# Minibinder interface variants against an Enterobacteriaceae esterase

The target was an esterase from Enterobacteriaceae.

Target sequence: MWDSVGKIDNKTWFVAHSLGCVTILRLLAQLTVNEMPAGIILVSGFNETLPIWRQHGLSEMDTFIYPPLEMGQIVNGVKHRYVIGSLNDTIVPTELTLKLSQQLNAPFYALPDSGHFLGDDGINELPLVLQLLI

Starting binder: QKHRVYVFDVRPKPDSDDGSSLILTRKVYEVDDDGPKLLSRVEVDVEMDDVVDKIKDLIKRPADDV

All structures and effects on binding were computed, and none was measured.

## The first strand and the helix

F8Y+K56N sharply lowered predicted affinity relative to the parent, the best design so far and here the starting binder. Tyr8 kept the contacts of Phe8 with target Phe14 and Ile24, but may have placed a hydroxyl in nonpolar surroundings. The shorter Asn56 lost target Trp2 and a hydrogen bond to target Gln30.

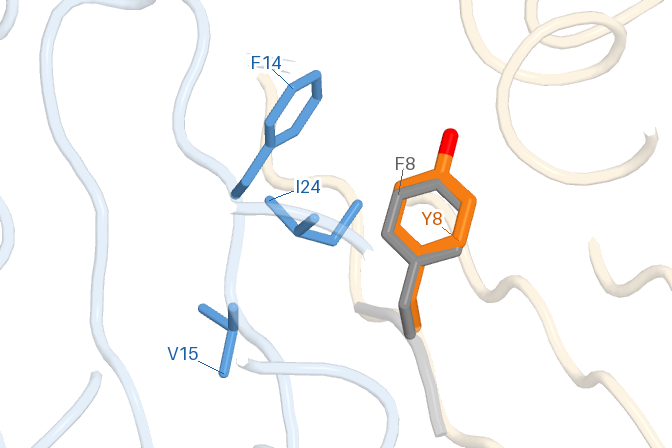
F8Y beside target Phe14, Val15 and Ile24, with the old side chain gray, the new one orange and target residues blue. In every panel, a dashed line is a polar contact in that particular model; only those that persist from model to model count as bonds in the text.

Y6F+K27E+K60A was predicted to be tolerated, and the parent was retained. Phe6 lay against target Thr12 and Phe14 as tyrosine had, suggesting a dispensable hydroxyl. Glu27 gave up a hydrogen bond to the backbone of target Asp120, and Ala60 lost target Ser4.

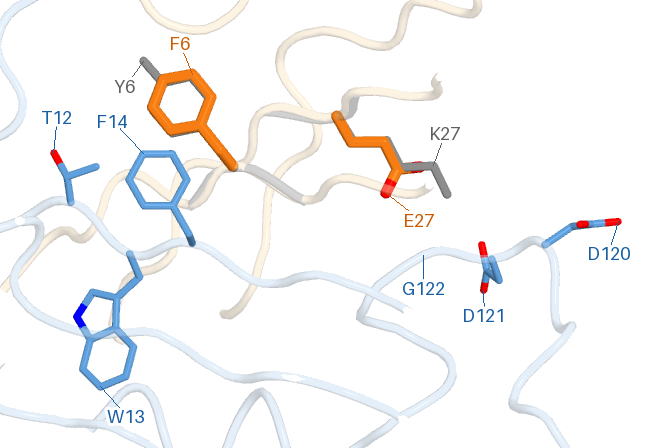
Y6F and K27E with target Thr12, Phe14 and Asp120.

D49W+I59Q left predicted affinity essentially unchanged. Binder Asp49 had only grazed target Thr63, and tryptophan found no stable partner. Gln59 loosened the contact with target Phe14, apparently at little cost.

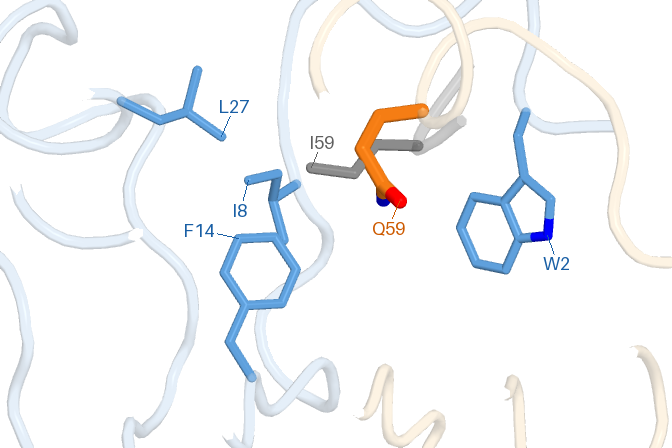
I59Q near target Trp2, Ile8, Phe14 and Leu27.

Y6W+F8M+K56Q ranked far lower. Trp6 additionally reached target Val5 and Gly6, but Met8 lost target Phe14. Gln56 preserved the bond to target Gln30, though not the contact with target Trp2. Losing the ring at binder position 8 was one plausible cause.

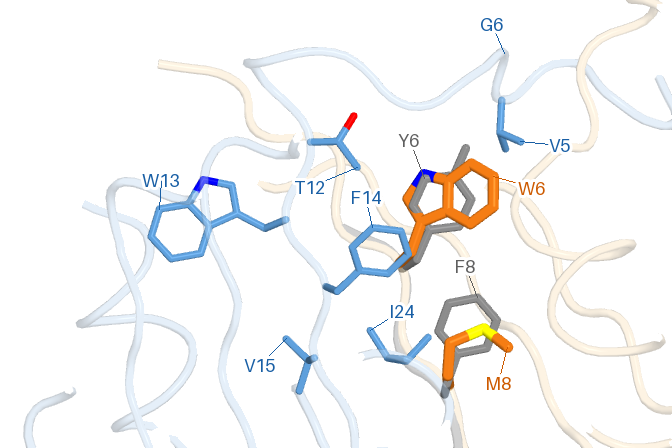
Y6W and F8M with target Val5, Gly6, Phe14 and Ile24.

For R4N+R11W, predicted affinity was about the same. Asn4 kept the backbone hydrogen bonds to target Lys11 and Trp13, which need no particular side chain. Trp11 rested against target His116 and Leu118, where arginine had made little contact, without evident benefit.

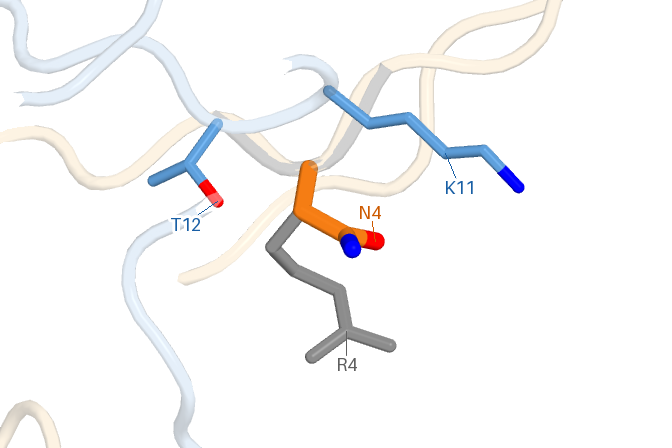
R4N beside target Lys11 and Thr12.

## The second strand and the helix

L22V+V31L+V51Y was predicted to be severely damaging. Val22 no longer reached target Phe64, while Leu31 still met target Leu133. Tyr51 exchanged target Thr23 for Leu19 and Phe64. Its bulk may have shifted the binder, since binder Asp18 and Met48 both lost target Glu60.

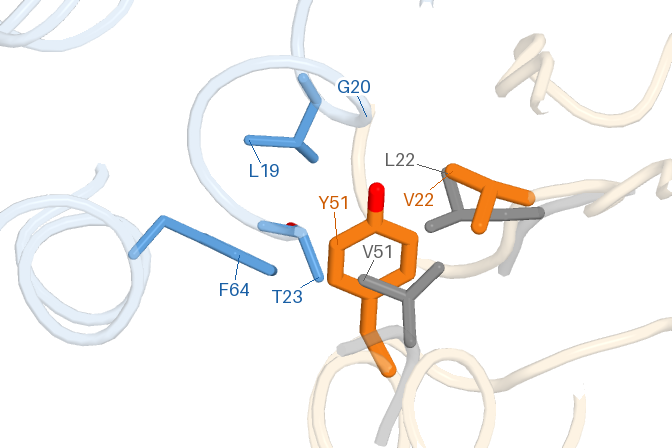
V51Y and L22V near target Leu19, Thr23 and Phe64, with the old binder overlaid on the new pose.

## The paired strands and flanking side chains

With Y6W+I59V, predicted affinity fell. Trp6 added target Val5 and Ile8, and Val59 added target Ile8 and Leu27, but binder Lys56 lost its bond to target Gln30. The indole may have been too large, despite its extra contacts.

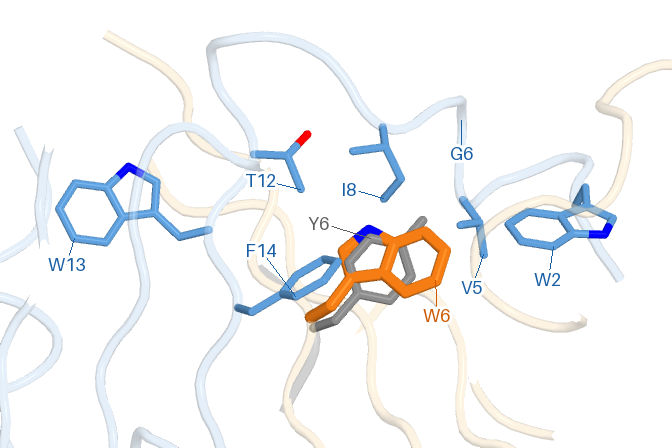
Y6W among target Val5, Ile8, Thr12 and Phe14.

Y6L+F8I+L22M ranked lower. Leu6 lost target Thr12, and Ile8 of the binder lost its backbone bond to target His17. Met22 kept target Phe64 and added Met61. Aliphatic side chains may have supported the strand pairing less well than the two rings.

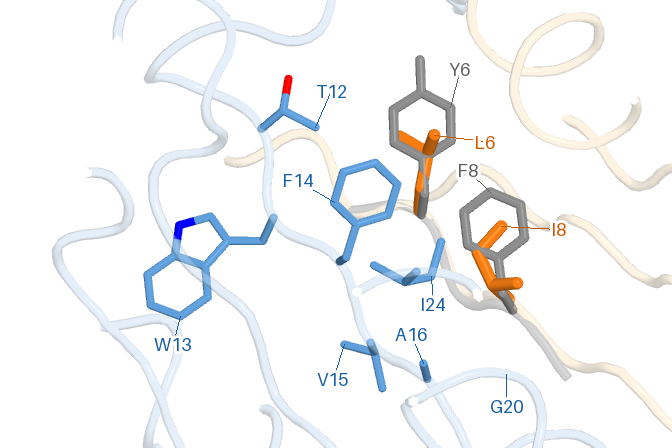
F8I and Y6L with target Thr12, Phe14, Val15 and Ile24.

Predicted affinity was much lower for V5Y+F8Q+M48Q. Tyr5 added target Val15, but Gln8 lost target Phe14 and the backbone bond to target His17. Gln48 hydrogen-bonded to target Thr63 and lost target Glu60 and Met61. Binder Arg4 also lost its backbone bond to target Lys11, suggesting pairing weakened at both ends.

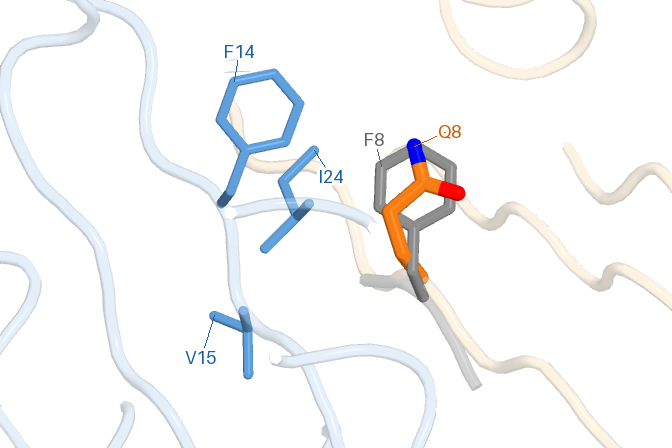
F8Q beside target Phe14, Val15 and Ile24.

K27R+M48A+K60A ranked level with the parent. Arg27 kept the bond to target Asp120, and Ala60 again lost target Ser4. Methionine at binder position 48 had touched target Glu60, Met61, Thr63 and Phe64, whereas alanine met only Phe64, so the long side chain appeared unnecessary.

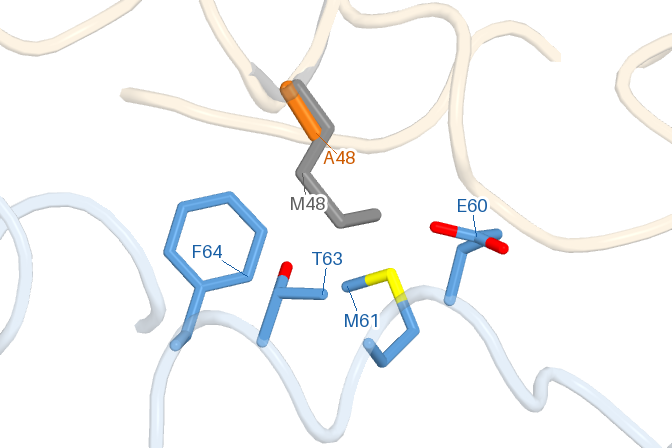
M48A facing target Glu60, Met61, Thr63 and Phe64.

V5L+Y6F was predicted to be neutral. Leu5 extended beyond target Trp13 and Leu133 to Val15 and Ile123, and Phe6 matched the contacts of tyrosine. Any gain may have been offset as binder His3 lost target Trp13 and binder Phe8 lost target Phe14.

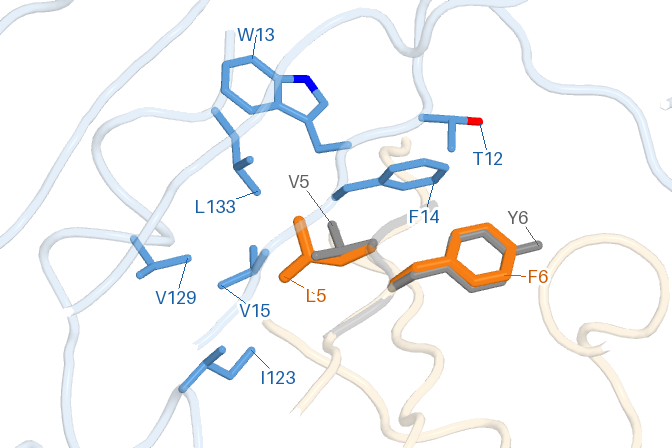
Y6F and V5L with target Trp13, Phe14, Ile123 and Leu133.

R4E+Y6G+D17H reduced predicted affinity. Glu4 and Gly6 of the binder kept their backbone bonds, and its His17, like the aspartate before it, only brushed target Leu58. Glycine, a poor strand former, left no side chain against target Thr12 and Phe14, the likeliest explanation.

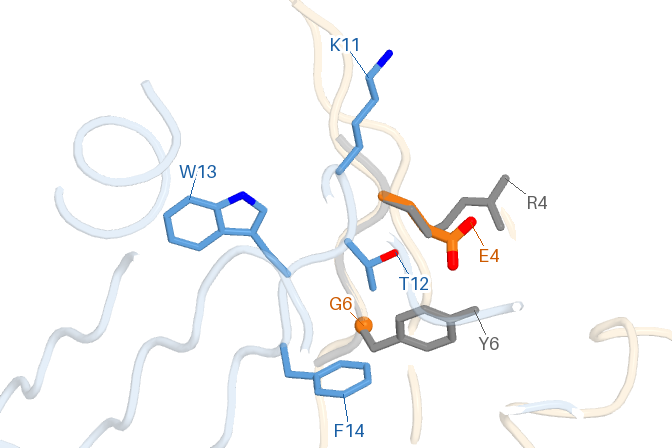
Y6G and R4E alongside target Lys11, Thr12, Trp13 and Phe14.

## The helix face and neighboring strands

L22Q+I59L was predicted to be damaging. Gln22 still touched target Phe64 and Leu59 still touched target Phe14, so the contacts did not explain the decline. A polar amide may have suited Phe64 less well than leucine.

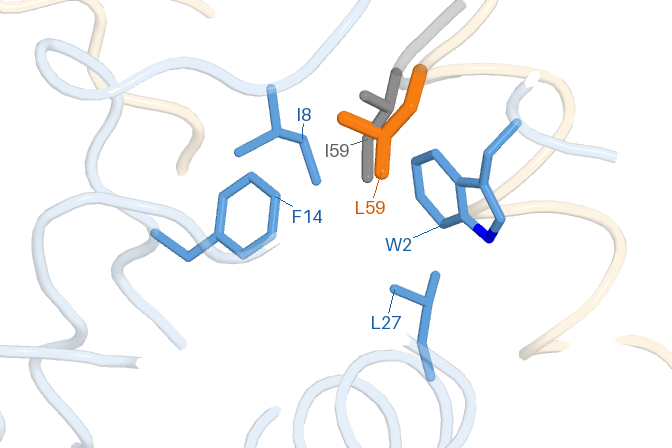
I59L near target Trp2, Ile8, Phe14 and Leu27.

M48A+I55M raised predicted affinity and became the parent. Ala48 again retained only target Phe64. Met55 met target Thr23, Ile24 and Leu27, as isoleucine had. Its flexible, unbranched chain may have fitted this largely nonpolar helix surface better, although neither mutation was tested alone.

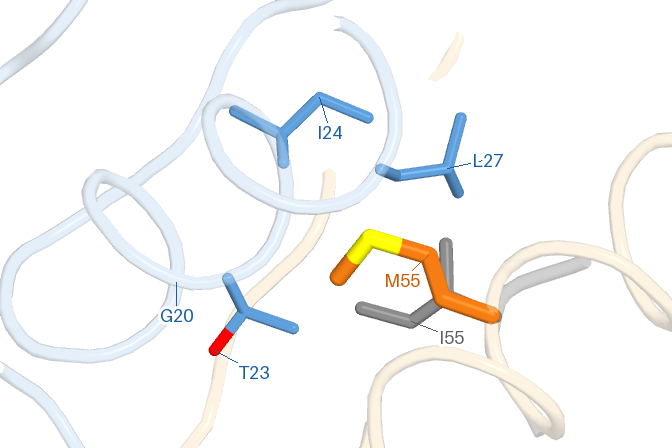
I55M against target Gly20, Thr23, Ile24 and Leu27.

H3K+Y6F+R61H was predicted to be advantageous, and all three mutations were carried forward. Lys3 traded histidine's hydrogen bond to target Trp13 for one to the backbone of target Leu133. Phe6 kept target Thr12 and Phe14 but lost target Val5, and His61 remained marginal. Binder Lys60 and Pro62 newly engaged target Gly6, and binder Leu39 reached target Trp2. Closer contact with this N-terminal loop may have outweighed losses elsewhere, including that between binder Phe8 and target Ile24.

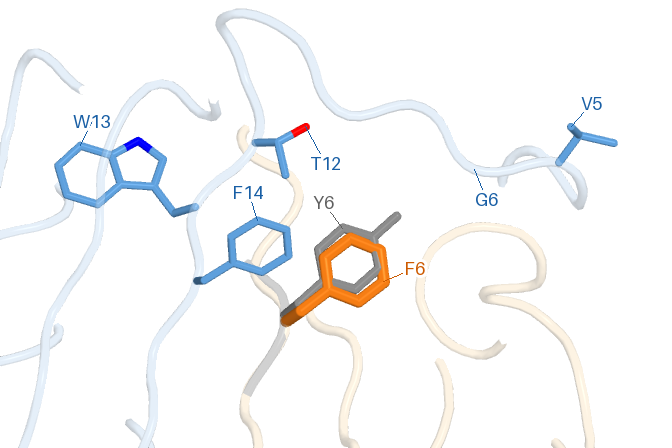
Y6F with target Val5, Gly6, Thr12 and Phe14.

## The target loops

Q1M+K27E ranked below the new parent. Met1 lost a faint contact with target Lys11. Glu27 forfeited the bond to target Asp120 and brought negative charge near an acidic loop, but K27E had been tolerated earlier, leaving the cause uncertain.

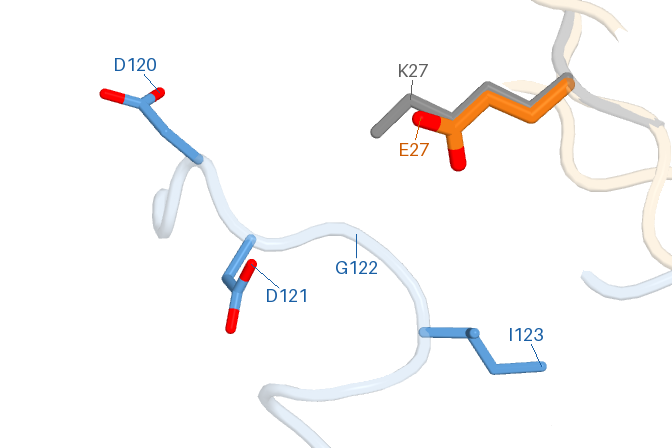
K27E near target Asp120, Asp121, Gly122 and Ile123.

Predicted affinity held steady with P14L+G19P+K27E. Binder position 14 made no lasting contact before or after, and Glu27 again lost its hydrogen bond. Pro19 settled against target Leu58 and Glu60, where glycine had contributed little, while binder Pro12 lost target Leu19 and binder Asp18 lost target Glu60. These changes may have balanced out.

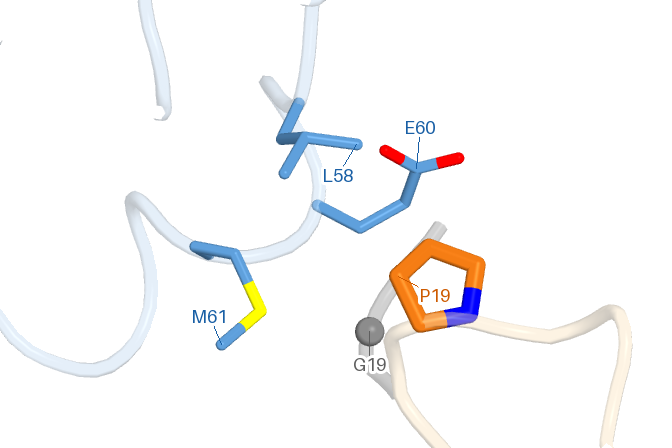
G19P beside target Leu58, Glu60 and Met61.

## Requirements of the site

The best design carried H3K+Y6F+M48A+I55M+R61H. It ranked above the starting binder, and its interface was predicted with confidence.

Final binder: QKKRVFVFDVRPKPDSDDGSSLILTRKVYEVDDDGPKLLSRVEVDVEADDVVDKMKDLIKHPADDV

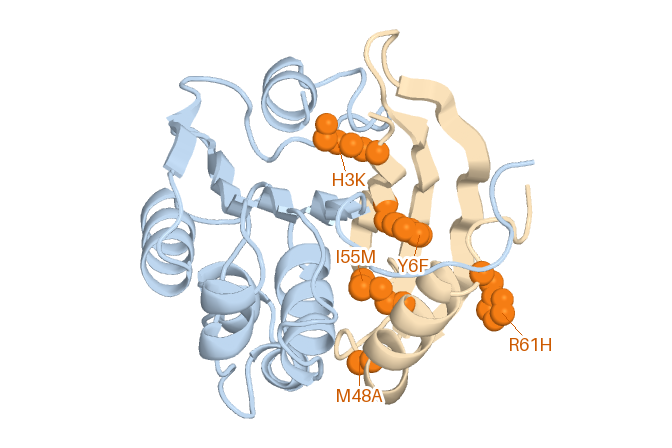
The final complex, with the target pale blue, the binder pale orange and side chains that differ from the start as orange spheres.

The predictions favored a binder strand paired through positions 4, 6 and 8 with target Lys11, Trp13, Val15 and His17. Beside target Phe14, they favored phenylalanine at binder position 8 and phenylalanine or tyrosine at 6. Every variant with another residue at either position ranked lower, although each also carried other mutations.

On the binder helix, the preferred combination was small Ala48 at target Phe64, compact Val51 at Thr23, Met55 against Thr23, Ile24 and Leu27, and Lys56 bonded to Gln30. Binder Leu22 was best left against target Phe64, and Lys3 beside target Trp13 and Leu133 accompanied a predicted gain. Binder positions 4, 11 and 49 appeared permissive.

The predictions argued against polar or aliphatic replacements at binder position 8, glycine, leucine or tryptophan at 6, a bulky ring at 51, and shortening Lys56. Additional contacts alone did not reliably raise predicted affinity.